# Editing an antibody against a Streptomyces STAS domain protein

The target was a STAS domain-containing protein from Streptomyces: MTLQLPDGFRLKTVPTEAGDLCVRVIGDLDWDTADELTKVARGHLESGTPSRALRLDFTDLATCDSTGLAALLMIHRCAVATGRRLYLDHMPDRLVRLLELTGTLAHLTGAEEGAGRGTEER

The starting antibody Fv had heavy (HC) and light (LC) chains, each numbered sequentially: VH: EVQLVESGGGLVQPGGSLRLSCAASGFTFSDDGMNWVRQAPGKGLEWVSYINSSGSRTYYADSVKGRFTISRDNAKNSLYLQMNSLRAEDTAVYYCARLGLTFTFKDDDLENSYWGQGTLVTVSS VL: DIVMTQSPLSLPVTPGEPASISCRSSQSYENPYGYLLTDWYLQKPGQSPQLLIYLALLRASGVPDRFSGSGSGTDFTLKISRVEAEDVGVYYCMQETKPITFGQGTRLEIK

This is the structural model for those sequences.
Amino acid sequence: MTLQLPDGFRLKTVPTEAGDLCVRVIGDLDWDTADELTKVARGHLESGTPSRALRLDFTDLATCDSTGLAALLMIHRCAVATGRRLYLDHMPDRLVRLLELTGTLAHLTGAEEGAGRGTEER
Amino acid sequence: EVQLVESGGGLVQPGGSLRLSCAASGFTFSDDGMNWVRQAPGKGLEWVSYINSSGSRTYYADSVKGRFTISRDNAKNSLYLQMNSLRAEDTAVYYCARLGLTFTFKDDDLENSYWGQGTLVTVSS
Amino acid sequence: DIVMTQSPLSLPVTPGEPASISCRSSQSYENPYGYLLTDWYLQKPGQSPQLLIYLALLRASGVPDRFSGSGSGTDFTLKISRVEAEDVGVYYCMQETKPITFGQGTRLEIK
């Protein structure tokens, strides 16, 4: 499995010993690329595999915009709907700041003091 | 203050060519994908083209595919649209736009999408 | 091809009254949460469009709380709880799918 891309967006899927699935997100997460991440993540969450969690690894994430944020929110809602956990690992400072400024960090990471903060479906 | 300033519009005959430019300032241009959006006189908005932050990927509406080329020069904070084989239906105001939510480190705040004031392209004999 | 259909296309409103604008996508979503890719723009007379709502639900910076968005499946709604004179213009829904697609616009006017 290659972790290096010359000029582009790439997703690297690695199972873990604990049974979680790790998807490494490499490059820009934006309008151009966000639907590919959503498609891959949703496929894993809906497949009925015994995995209890999906991990998105942002070690090599270059940029993220509001379309990328939409993908994360959609994946989170899919994880909730399928009874699976979502982890956002190694978020770069820019991503953390985007999530803080939009008020979505606690919602996406599960660090809320209670339910219903941020943008929840009605 | 974020600014997007389009230029290069004008009157051109059918079959002709025109190159639009957009000068960007007030944000880190190289972090964001950019769009061209057009609006024919008295009509609604129509997406034309997108280019990603590095310029390595481009997308076009079917109505312009093969005739228009989007490009960018991140060193000059500039976006371009080369329009060839122009048709009467290409007559519109052309906007340079950063769509969706935009984050800027300079102001440490979220900013609305930004649109330039537009440049008019008229294709008429 | 994706078509975004707005209703109504013309919306005369008395100031202080509520308004509601609907948008529907012709695309059948494989992802039931794909409605989150919906934005709303306002183009005031003589101006460039400005973002009102992103992610179907969230107000853009500086947008008054009388504006709200909702969506489910292929149906999206923008509501204005109390219309003010400054709200005049054309409202567009937009999908951030591939391709990016705008609705036809809804012209909001004061009666």

All structures and binding effects described here were predicted by computer, not measured in a laboratory.

## 1. HC F103L and HC D109T

In CDR-H3, HC Phe103 rested on target Leu98, while HC Asp109 grazed target Leu101. The mutant scored above the starting design and became the incumbent. HC Leu103 lay against target Arg94 instead, and HC Thr109 stayed marginal. The smaller leucine may have fitted better, though either edit could be responsible.

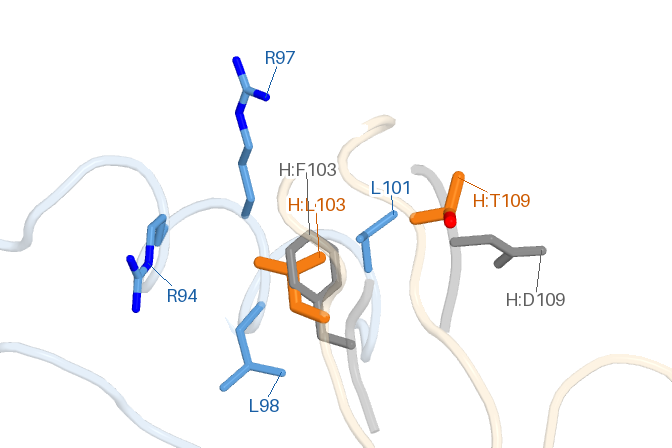
HC F103L and HC D109T near target Arg94, Arg97, Leu98 and Leu101, with old side chains gray, new ones orange and target residues blue. The close-ups each come from a single predicted structure, whose polar contacts are dashed; some don't hold up in repeat predictions, and the text doesn't count them.

## 2. HC Y59L and LC I100M

HC Tyr59 in CDR-H2 lay against target Trp31 and Asp32, and LC Ile100 in CDR-L3 touched the same tryptophan. The pair was predicted to be deleterious and was dropped. Both replacements still reached target Trp31, but HC Leu59 missed target Asp32 and the pose shifted. Leucine probably lacked the ring's reach.

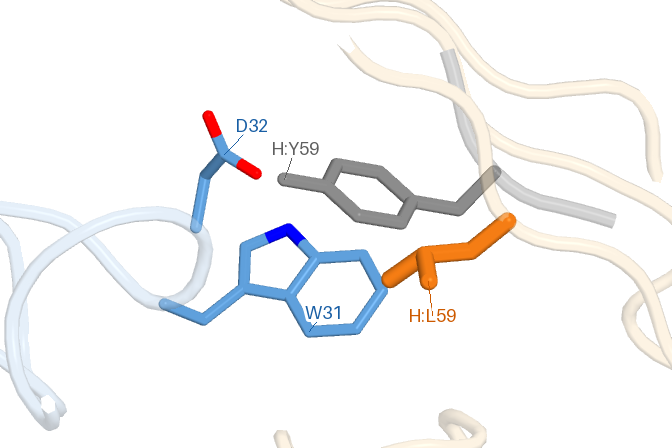
HC Y59L beside target Trp31 and Asp32.

## 3. HC D108Y and LC T97S

HC Asp108 in CDR-H3 formed a salt bridge with target Arg97, and the backbone of LC Thr97 in CDR-L3 hydrogen-bonded to target Trp31. This mutant scored below the incumbent. HC Tyr108 leaned on target Arg94, LC Ser97 lost the hydrogen bond, and the binder shifted, perhaps to accommodate the bulky ring.

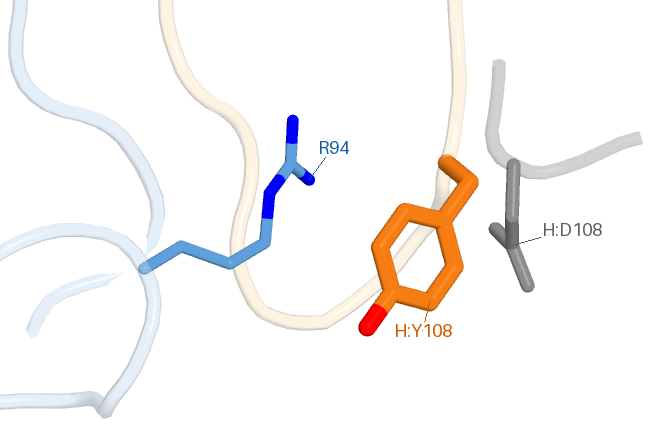
HC D108Y near target Arg94, with the old binder laid onto the new pose.

## 4. HC Y59W and LC L58F

HC Tyr59 covered target Trp31 and Asp32, while LC Leu58 in CDR-L2 only brushed target Thr102. By the model, the mutant was less likely to bind. LC Phe58 settled against target Thr102, and HC Trp59 hydrogen-bonded to target Asp32 but no longer packed against it. The larger ring may have matched that surface less well.

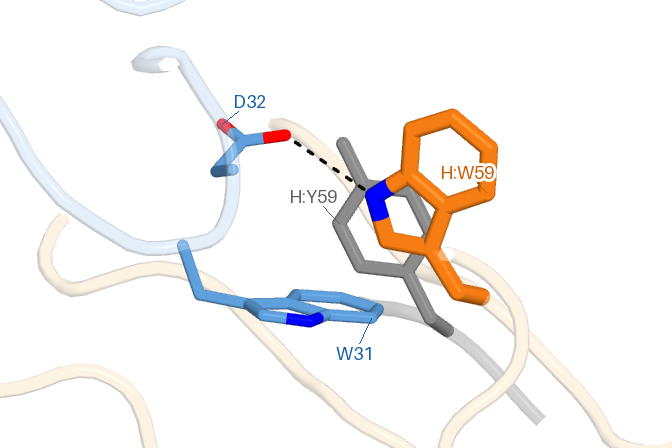
HC Y59W beside target Trp31 and Asp32.

## 5. LC E30L

LC Glu30 in CDR-L1 made glancing contact with target Arg42. Leucine was expected to hurt this incumbent and was not kept. It too only skimmed the arginine, while HC Asp108 lost its packing against target Arg97 and LC Thr97 its bond to target Trp31. Those distant losses may have mattered, but the local contacts did not explain them.

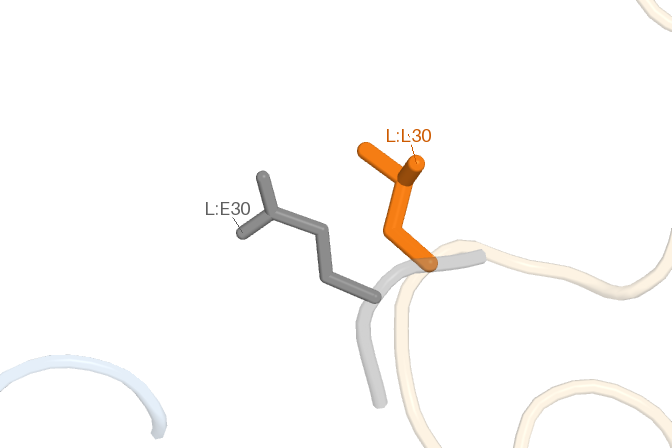
LC E30L, with no target residue close enough to draw.

## 6. LC Y33K and LC L37G

In CDR-L1, LC Tyr33 and LC Leu37 both pressed on target Met74, and the tyrosine also met target Arg77. The mutant scored below the incumbent. Neither replacement held a steady target contact. A charged lysine and a glycine with no side chain were probably poor cover for the hydrophobic methionine.

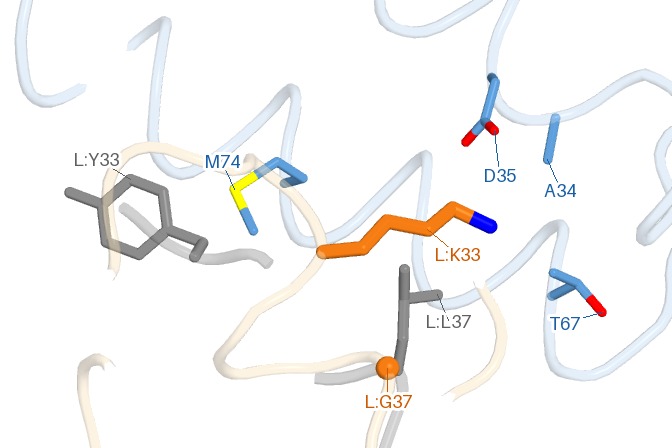
LC Y33K and LC L37G near target Ala34, Asp35, Thr67 and Met74, with the old binder overlaid on the new pose.

## 7. LC N31K

LC Asn31 in CDR-L1 sat against target Arg42. The edit was predicted to be deleterious. Lysine merely grazed target Asp35, and its loop neighbors lost contacts with target Met74 and Arg77. A long, positive side chain beside an arginine may have unsettled the loop.

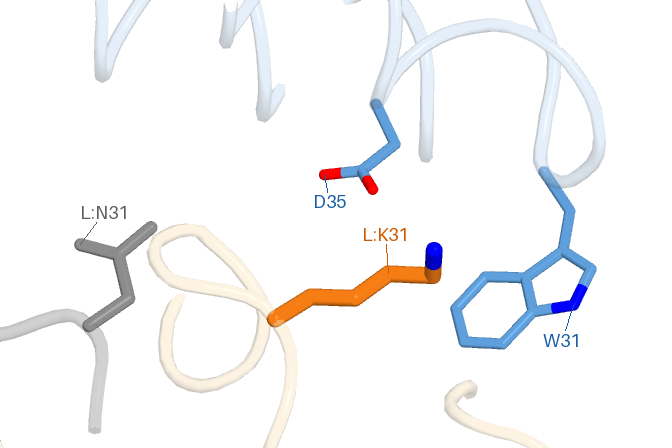
LC N31K near target Trp31 and Asp35, with the old binder overlaid on the new pose.

## 8. LC Y35Q

LC Tyr35, also in CDR-L1, hydrogen-bonded to target Arg77. Glutamine made binding less likely, by the model. It found no steady partner, and LC Asn31 and LC Leu37 lost their packing too. Glutamine can form hydrogen bonds, so the rigid ring probably mattered for placing the bond and bracing the loop.

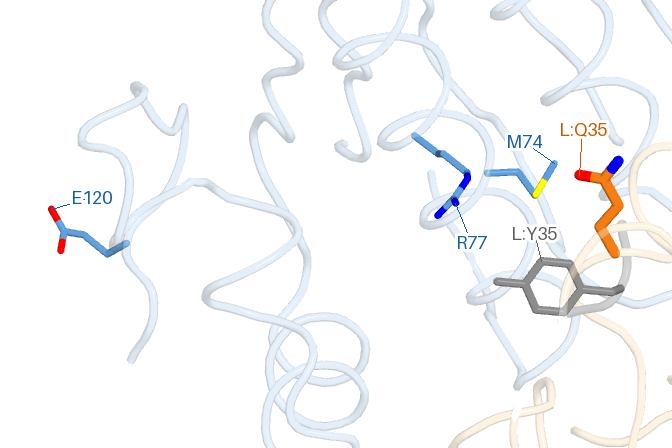
LC Y35Q near target Met74, Arg77 and Glu120.

## 9. LC A56V and LC T97L

LC Ala56 in CDR-L2 had no lasting target contact, while LC Thr97 bonded through its backbone to target Trp31. The mutant scored far below the incumbent. LC Val56 stayed out of contact, LC Leu97 lost the bond, and CDR-H3 lost contacts with target Ser66 and Arg97. Threonine's branched, polar side chain may have held its backbone in position.

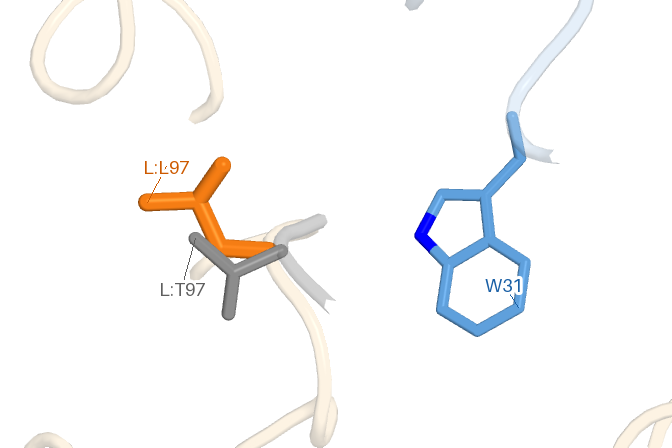
LC T97L beside target Trp31.

## 10. HC T104D and HC D108N

In CDR-H3, HC Thr104 had no steady target partner, and HC Asp108 was salt-bridged to target Arg97. The pair was predicted to be beneficial and joined the incumbent. HC Asp104 remained unengaged, while HC Asn108 kept the packing against target Arg97 and traded the salt bridge for a backbone hydrogen bond. Staying against that arginine apparently mattered more than pairing charges, although neither edit was tested alone.

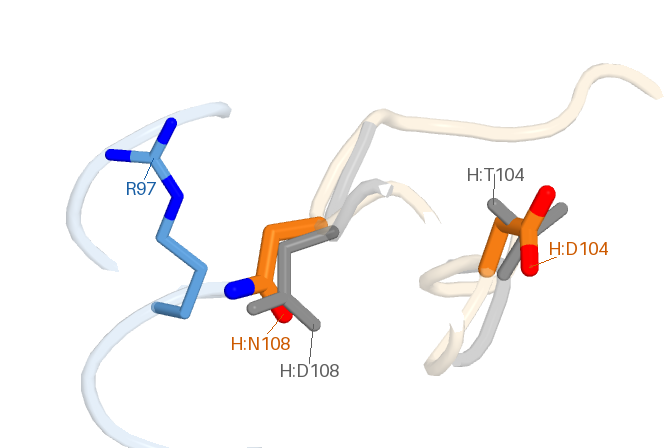
HC D108N and HC T104D with target Arg97.

## 11. LC L36E

LC Leu36 in CDR-L1 nestled against Leu73, Met74 and Arg77 on a target helix. Glutamate was expected to hurt. It held no steady contact, and LC Tyr33 slid off target Met74. Even with an arginine nearby, this largely hydrophobic patch probably disfavored burying a charge.

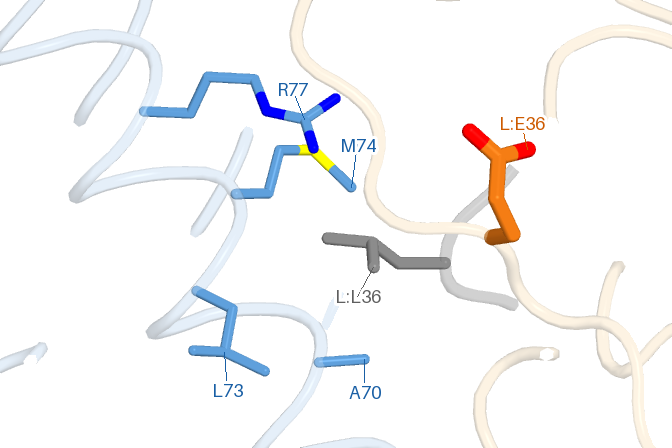
LC L36E near target Ala70, Leu73, Met74 and Arg77.

## 12. HC S56K and HC Y59V

In CDR-H2, HC Ser56 touched target Asp7, while HC Tyr59 packed against target Trp31 and Asp32 and hydrogen-bonded to the latter. The model made this mutant far less likely to bind. HC Lys56 touched target Asp7 without forming a salt bridge, and HC Val59 kept only target Trp31. Valine was probably too short to span both of tyrosine's partners.

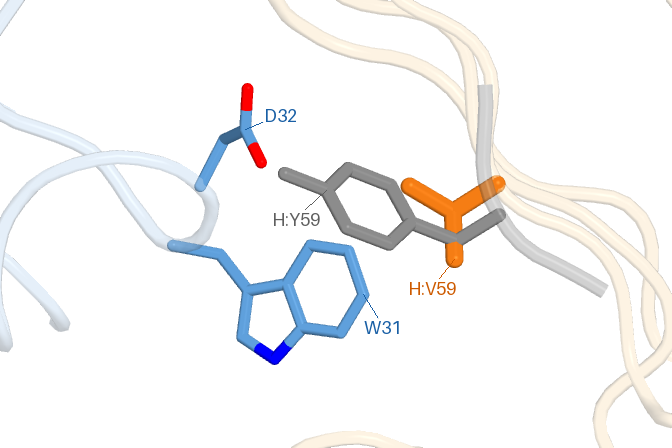
HC Y59V beside target Trp31 and Asp32.

## 13. LC L36I

The incumbent's LC Leu36 contacted target Leu73, Met74 and Arg77. With its isomer in place, the mutant scored below the incumbent. Isoleucine exchanged target Arg77 for target Ala70, and HC Leu103 came off target Arg94. Shape seemed to count alongside hydrophobicity, since isoleucine branches closer to the backbone.

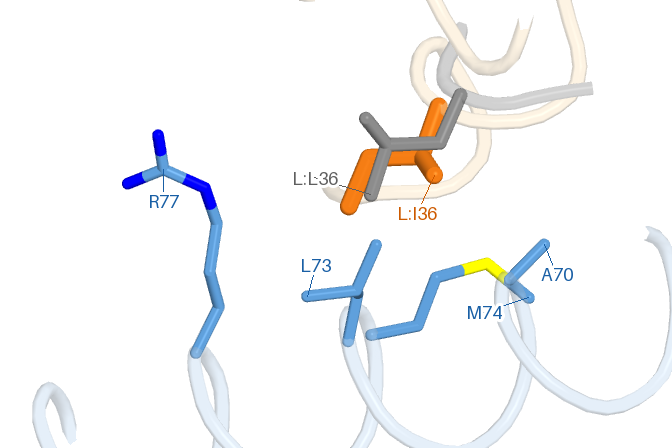
LC L36I near target Ala70, Leu73, Met74 and Arg77.

## 14. LC Y54M and LC T97P

The framework residue LC Tyr54 rested on target Thr102, and LC Thr97 held its backbone bond to target Trp31. Together the edits were predicted to be strongly deleterious. LC Met54 lost contact, LC Pro97 only brushed target Thr67 and Ala70, and the pose shifted. Proline restricts backbone geometry and may have reshaped CDR-L3, though the missing tyrosine could also have contributed.

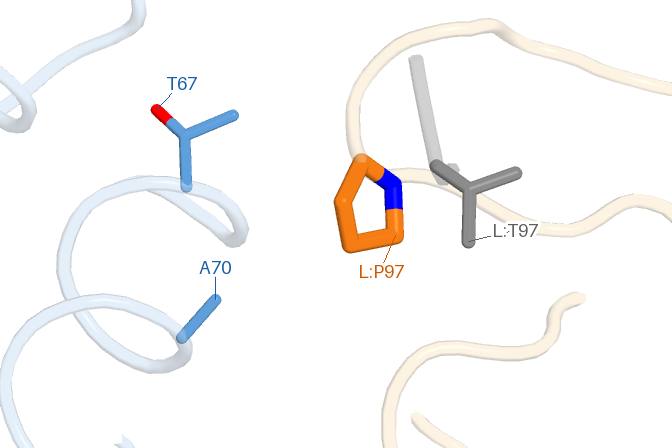
LC T97P near target Thr67 and Ala70, with the old binder overlaid on the new pose.

## 15. LC E30L

LC Glu30 still only skimmed target Arg42, now in an incumbent carrying HC T104D and HC D108N. The edit was expected to help and was kept. Leucine packed against target Asp35, Thr38 and Lys39, its backbone bonded to target Arg42, and LC Tyr29 engaged target Asp35. The same edit had scored below the incumbent in mutant 5, so the intervening HC edits may have let CDR-L1 settle differently.

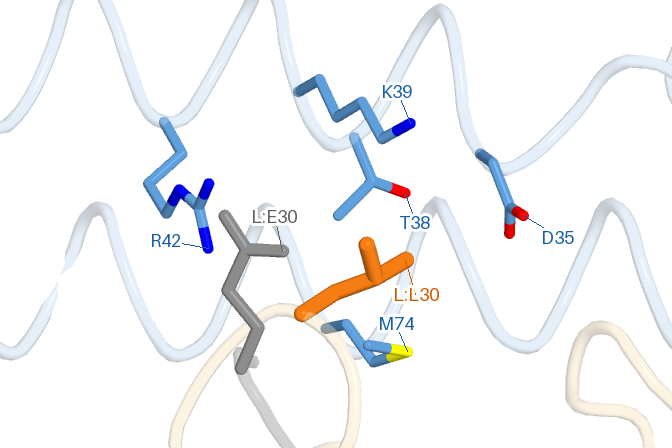
LC E30L near target Asp35, Thr38, Lys39, Arg42 and Met74.

## 16. HC S53K and LC P32L

HC Ser53 in CDR-H2 hydrogen-bonded to target Asp28, while LC Pro32 in CDR-L1 had no steady contact. The mutant scored below the incumbent. HC Lys53 formed a salt bridge with target Asp28 and LC Leu32 stayed unengaged, but contacts with target Asp32, Thr67 and Arg77 were lost elsewhere. Those losses may have outweighed the new charge pair.

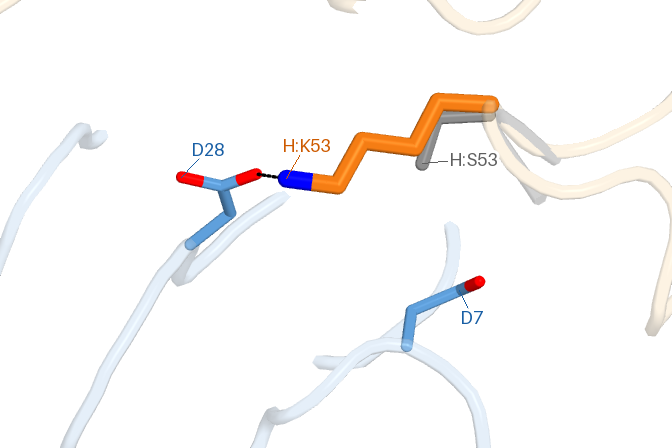
HC S53K near target Asp7 and Asp28, with the old binder overlaid on the new pose.

## What this target wants

Mutant 15 was the best design, carrying HC F103L, T104D, D108N and D109T plus LC E30L. It scored far above the start, with a confidently predicted interface.

Its sequence was: VH: EVQLVESGGGLVQPGGSLRLSCAASGFTFSDDGMNWVRQAPGKGLEWVSYINSSGSRTYYADSVKGRFTISRDNAKNSLYLQMNSLRAEDTAVYYCARLGLTLDFKDNTLENSYWGQGTLVTVSS VL: DIVMTQSPLSLPVTPGEPASISCRSSQSYLNPYGYLLTDWYLQKPGQSPQLLIYLALLRASGVPDRFSGSGSGTDFTLKISRVEAEDVGVYYCMQETKPITFGQGTRLEIK

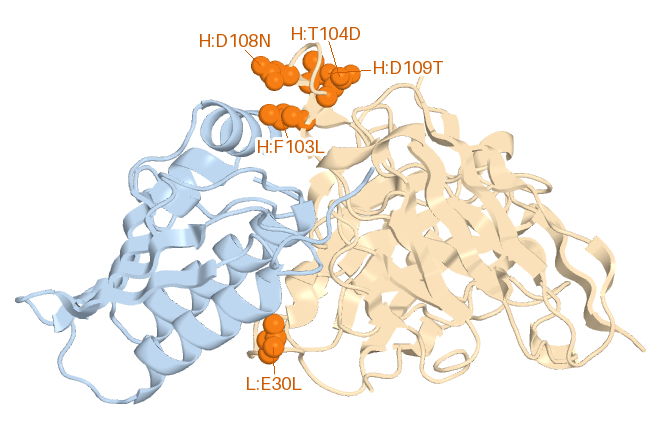
The final complex, with the target pale blue, the binder pale orange and side chains that differ from the start as orange spheres.

Around target Trp31 and Asp32, the predictions favored tyrosine at HC 59 to span both residues, and threonine at LC 97 with its backbone bonded to the tryptophan. Every replacement at either position scored lower, though always alongside another edit.

Along the target helix bearing Leu73, Met74 and Arg77, they favored tyrosine at LC 35 and leucine at LC 36, with LC Tyr33 and LC Leu37 supported as a pair. Near target Arg42, asparagine was preferred to lysine at LC 31, and leucine at LC 30 was predicted to help only once HC T104D and HC D108N were present.

Against target Arg94 and Arg97, the favored design placed leucine at HC 103 and asparagine at HC 108, each introduced with a partner edit. Overall, the predictions argued against putting charges on the hydrophobic helix face, removing contacting tyrosines, or gaining a salt bridge at the expense of established contacts.